Q: The bacterial transcription factor DksA presents a largely helical site where acidic and basic side chains lie among small nonpolar patches. How does a nanobody match such mixed chemistry?

The target sequence is: MNQRQLRSIKKLLAAQRQELLAEAERTVVRMHTAAQNFADPTDRASLESDRNATLRIRDRERKLLAKIDLALERISDGTYGVCEECGEPISVDRLRARPVTTRCINCKAEQEAEERRKGNG

The starting nanobody is: DVQLVESGGGLVQAGGSLRLSCAASGFASKPVNMYWGRQAPGKGREWVSDIAQLDQYKYYASSVKGRFTISRDNAKNTLYLQMNNLKPEDTALYYCVKEPMAGYVNQDSVWGQGTQVTVSS

A: Comparing each variant with the baseline, the best design so far, shows what each position prefers. All structures and effects on binding here are computed, not measured. Numbering runs sequentially along each chain and follows no antibody scheme.

Q: Binder Tyr35, in CDR1, rests against target Arg98. What does Tyr35 to Ile do?

A: Predicted binding is greatly reduced, so the starting design remains the baseline. No reliable complex emerges. A short, branched side chain probably cannot replace the broad ring against the arginine.

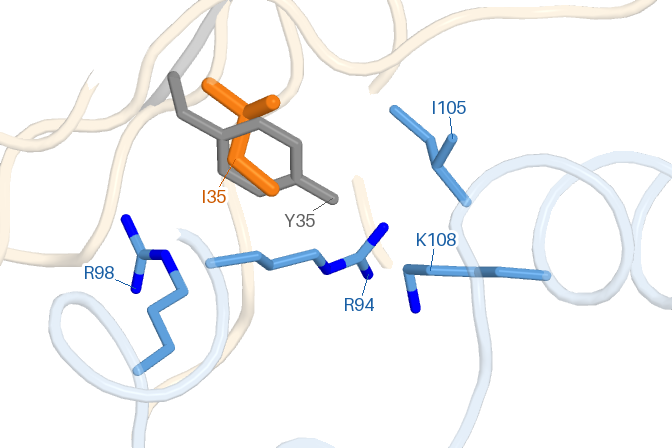
Binder Tyr35 to Ile, overlaid on the earlier pose, with the old side chain gray, the new one orange, and target Arg94, Arg98, Ile105 and Lys108 blue. Throughout, dashed lines are the polar contacts of just the one model drawn; a bond that most other predictions lack is treated as absent in the text.

Q: In CDR3, binder Asp108 lies near target Glu115, another negative charge. What about Asp108 to Leu?

A: Computed binding goes up sharply, and this becomes the baseline. Leucine lies against target Glu112, Glu115 and Arg116, while binder Ser109 gains a backbone hydrogen bond to Arg116. The mutation likely relieves repulsion while covering the nonpolar stems of these charged side chains.

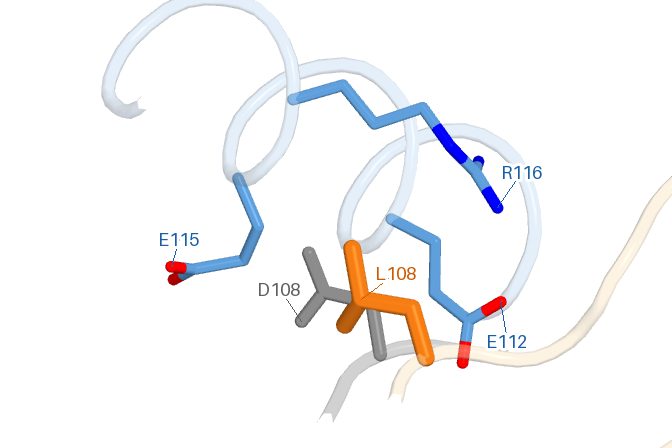
Binder Asp108 to Leu, with target Glu112, Glu115 and Arg116.

Q: Also in CDR3, binder Val105 touches target Lys63, and binder Ser109 hydrogen bonds to target Lys108 and Glu112, with backbone bonds to Glu112 and Arg116. How does Val105 to Asp with Ser109 to Lys fare?

A: The pair underperforms badly in silico and is dropped. Its placement on the target is uncertain. Losing serine's hydrogen bonds is a plausible cause, but the two effects cannot be separated.

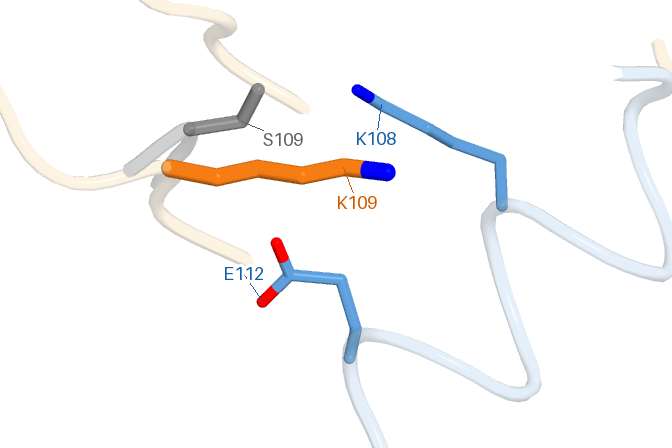
Binder Ser109 to Lys, with target Lys108 and Glu112.

Q: In the baseline, binder Tyr59 in CDR2 covers target Asp93, Arg96 and Ala97, and binder Ala102 in CDR3 meets target Leu64. What follows from Tyr59 to Ile plus Ala102 to Val?

A: Predicted affinity is far lower, and neither is kept. There is no dependable model to inspect. The missing ring, crowding by valine, or both could be responsible.

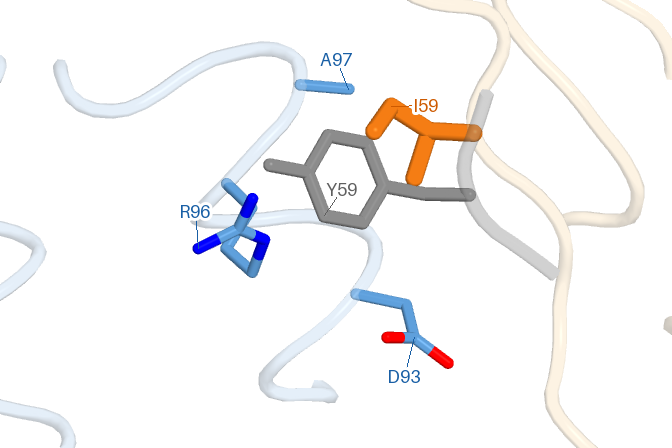
Binder Tyr59 to Ile, with target Asp93, Arg96 and Ala97.

Q: Binder Asp55 in CDR2 only grazes target Leu12. Suppose Asp55 to Tyr accompanies Tyr35 to Asn, at the ring against target Arg98?

A: Computed binding drops steeply, and the baseline stands. The binder finds no convincing position. Losing Tyr35 could suffice, given the isoleucine result, though the mutation at 55 may contribute.

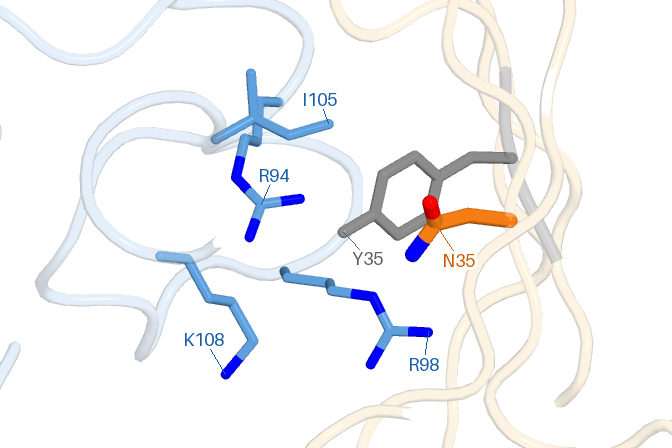
Binder Tyr35 to Asn, with target Arg94, Arg98, Ile105 and Lys108.

Q: Binder Leu108 contacts target Glu112, Glu115 and Arg116. With those glutamates nearby, what does Leu108 to Lys give?

A: It is predicted to be deleterious, so leucine stays. Lysine merely brushes Glu115, and binder Ser109 loses its backbone bond to Arg116. Nonpolar packing appears more useful here than an opposite charge.

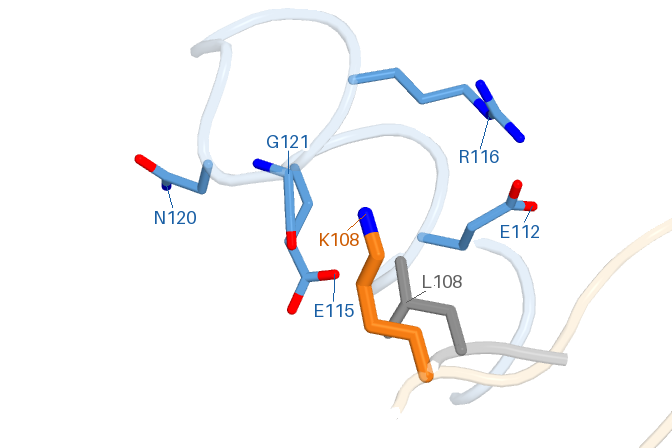
Binder Leu108 to Lys, with target Glu112, Glu115, Arg116, Asn120 and Gly121.

Q: Binder Leu54, in CDR2, sits against target Ala15 and Gln16. And Leu54 to Tyr?

A: Predicted binding is essentially unchanged, and the baseline keeps leucine. Tyrosine retains the Gln16 contact without Ala15, suggesting that this patch does not demand an exact fit.

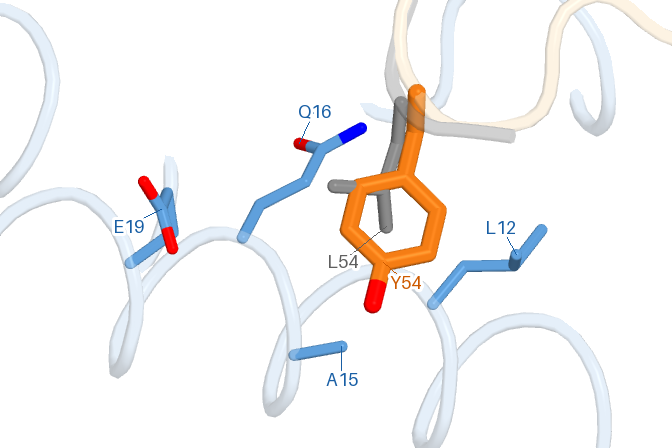
Binder Leu54 to Tyr, with target Leu12, Ala15, Gln16 and Glu19.

Q: What about binder Ser109 to Glu alone, where serine bonds to target Lys108, Glu112 and Arg116?

A: Predicted affinity is much lower, so serine is retained. No trustworthy arrangement is obtained. Glutamate is longer and may repel Glu112. Since the variant carrying lysine also fares poorly, a small hydrogen-bonding group seems to suit this position better than a long side chain of either charge.

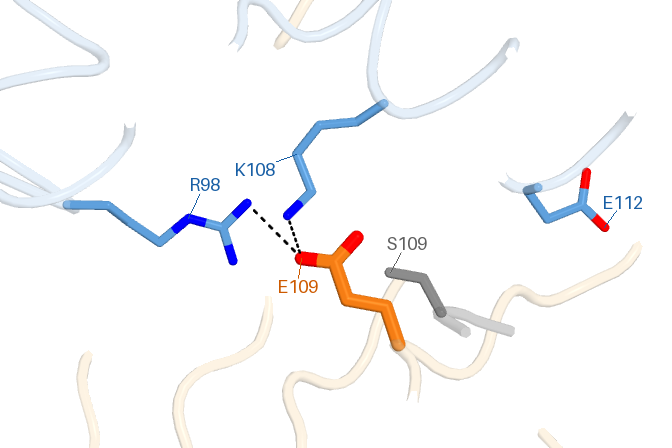
Binder Ser109 to Glu, with target Arg98, Lys108 and Glu112.

Q: Binder Met34 in CDR1 has marginal contact with target Arg98, while binder Glu99 in CDR3 leans on target Lys108 and forms a salt bridge with it. How do Met34 to Ala and Glu99 to Asp do together?

A: This variant outperforms the baseline in silico, and both mutations carry forward. Ala34 still scarcely reaches Arg98, Asp99 pairs with both Arg98 and Lys108, and binder Leu54 loses contact with target Ala15. The shorter acid may sit better between the positive charges, but neither mutation can be credited alone.

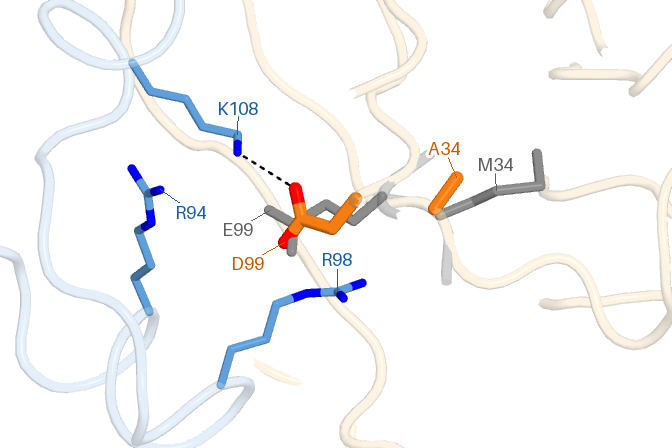
Binder Glu99 to Asp and Met34 to Ala, with target Arg94, Arg98 and Lys108.

Q: With binder Asp99 now bridging target Arg98 and Lys108, what does Asp99 to Tyr do?

A: Computed binding goes down, and aspartate stays. Tyrosine lies against Arg98 and hydrogen bonds to it, but both salt bridges disappear. Among other shifts, binder Tyr35 trades Arg98 for target Ile105, and binder Ser109 loses its bond to target Lys108. The new contacts apparently cannot replace a negative charge in this basic patch.

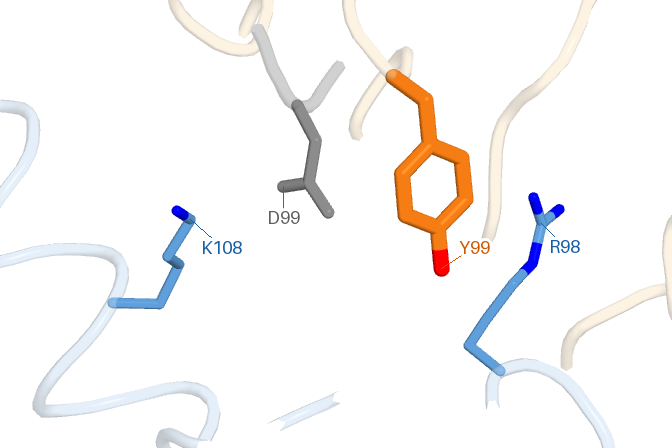
Binder Asp99 to Tyr, with target Arg98 and Lys108.

Q: Binder Ala34 hardly reaches target Arg98. What happens with Ala34 to Trp?

A: Predicted binding is reduced, so alanine remains. Tryptophan also makes only glancing contact, although binder Asn33 gains a backbone hydrogen bond to Arg98 and binder Leu54 regains target Ala15. These contacts do not explain the decline.

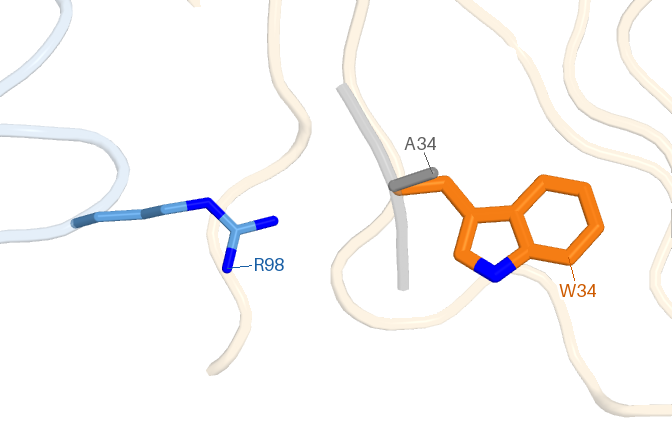
Binder Ala34 to Trp, with target Arg98.

Q: And binder Asp55 to Thr, where aspartate just skims target Leu12?

A: Predicted affinity is higher, making this the baseline. Threonine touches Leu12 just as lightly. Binder Leu54 recovers target Ala15, while binder Asp99 loses its salt bridge to target Arg98. Removing a charge beside a nonpolar patch may help, though the contacts give no clear explanation.

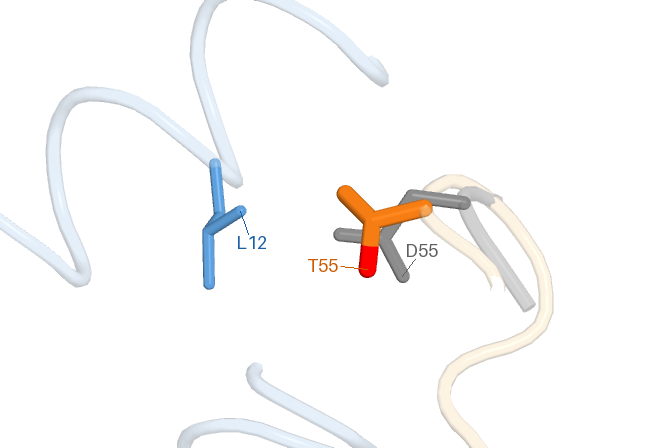
Binder Asp55 to Thr, with target Leu12.

Q: Binder Asp50 in CDR2 fits against target Ala97 and Arg98, forming a salt bridge with the latter. What comes of Asp50 to Glu?

A: It underperforms in silico and is set aside. Glutamate keeps the salt bridge and the Ala97 contact but no longer packs against Arg98. Binder Asn33 loses a hydrogen bond to Arg98 and binder Leu54 leaves target Ala15, although binder Asp99 regains its Arg98 bridge. The extra methylene probably disturbs a close fit, even with the charge conserved.

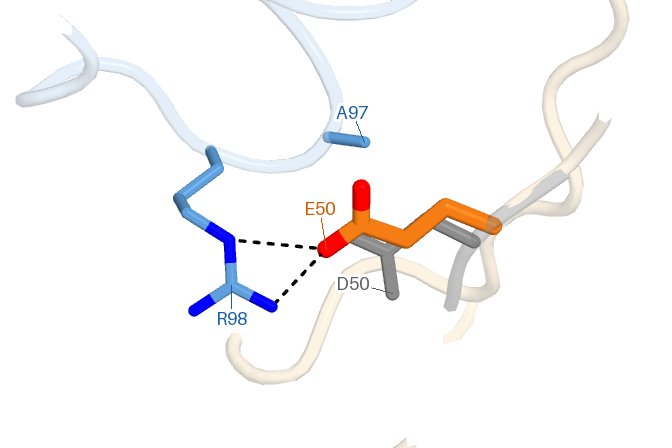
Binder Asp50 to Glu, with target Ala97 and Arg98.

Q: Binder Ala102 touches target Leu64. How does Ala102 to Asp compare?

A: It is predicted to be about neutral and is not adopted. Aspartate contacts target Lys63 and Lys67 instead, forming a salt bridge with Lys67. That gain may be offset by the lost nonpolar contact and the cost of taking water away from charged groups.

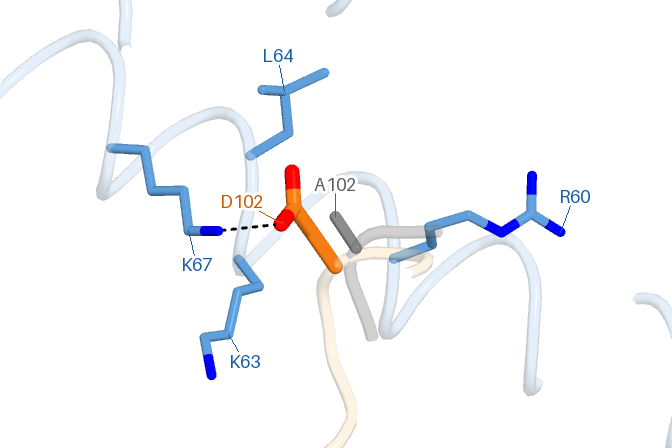
Binder Ala102 to Asp, with target Arg60, Lys63, Leu64 and Lys67.

Q: Binder Tyr59 lies across target Asp93, Arg96 and Ala97, and binder Leu108 across target Glu112, Glu115 and Arg116. What about Tyr59 to Asn with Leu108 to Glu?

A: The combination is predicted to be strongly deleterious, and the baseline holds. The complex is too uncertain to assign contacts. Removing the ring and returning an acid beside Glu115 could each hurt, in unknown shares.

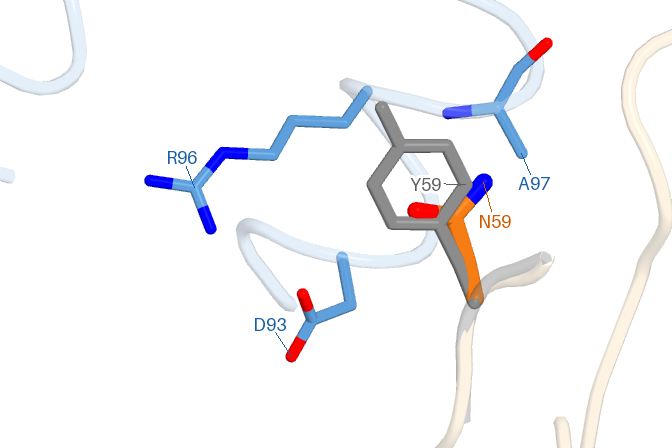
Binder Tyr59 to Asn, overlaid on the earlier pose, with target Asp93, Arg96 and Ala97.

Q: Binder Tyr35 rests on the positively charged target Arg98. What does Tyr35 to Asp do?

A: Computed binding falls far below the baseline, which keeps tyrosine. No credible docking results. As with isoleucine and asparagine, the likely problem is losing the ring's reach and flat surface, which an opposite charge does not seem to replace.

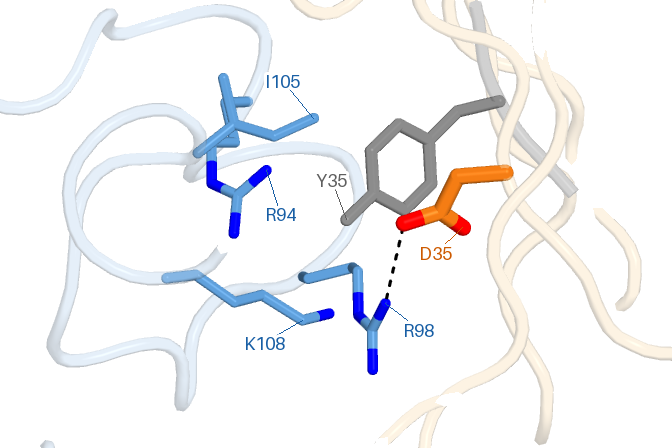
Binder Tyr35 to Asp, with target Arg94, Arg98, Ile105 and Lys108.

Q: Which design ranks highest overall?

A: The one carrying Met34 to Ala, Asp55 to Thr, Glu99 to Asp and Asp108 to Leu. Its predicted binding is greatly improved over the start, and its interface is modelled with confidence.

Its sequence is: DVQLVESGGGLVQAGGSLRLSCAASGFASKPVNAYWGRQAPGKGREWVSDIAQLTQYKYYASSVKGRFTISRDNAKNTLYLQMNNLKPEDTALYYCVKDPMAGYVNQLSVWGQGTQVTVSS

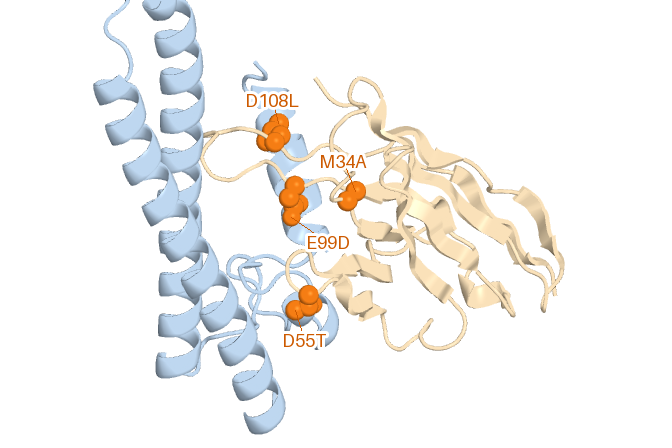
The whole final complex, with the target pale blue, the binder pale orange and side chains differing from the start as orange spheres.

Q: What does this target want from a binder?

A: Around target Arg98 and Lys108, the predictions favor a ring and short acids: binder Tyr35, Asp50 and Asp99, although the advantage of Asp99 over glutamate is seen only alongside Ala34. Along the target helix from Lys108 to Arg116, they favor nonpolar binder Leu108 and small, hydrogen-bonding Ser109. Binder Tyr59 probably matters too, but it changes only in double mutants. The binder's framework residues Trp47, Tyr95 and Trp111 cover target Ile105, and no variant tests them.

Elsewhere on the binder, the predictions prefer threonine to aspartate at 55 and tolerate tyrosine at 54 or aspartate at 102. They argue against removing the ring at 35, lengthening the acid at 50, placing bulky aromatics at 34 or 99, and putting either charge at 108 or 109. Even on this charged surface, they favor a complementary charge only where the side chain's shape also fits.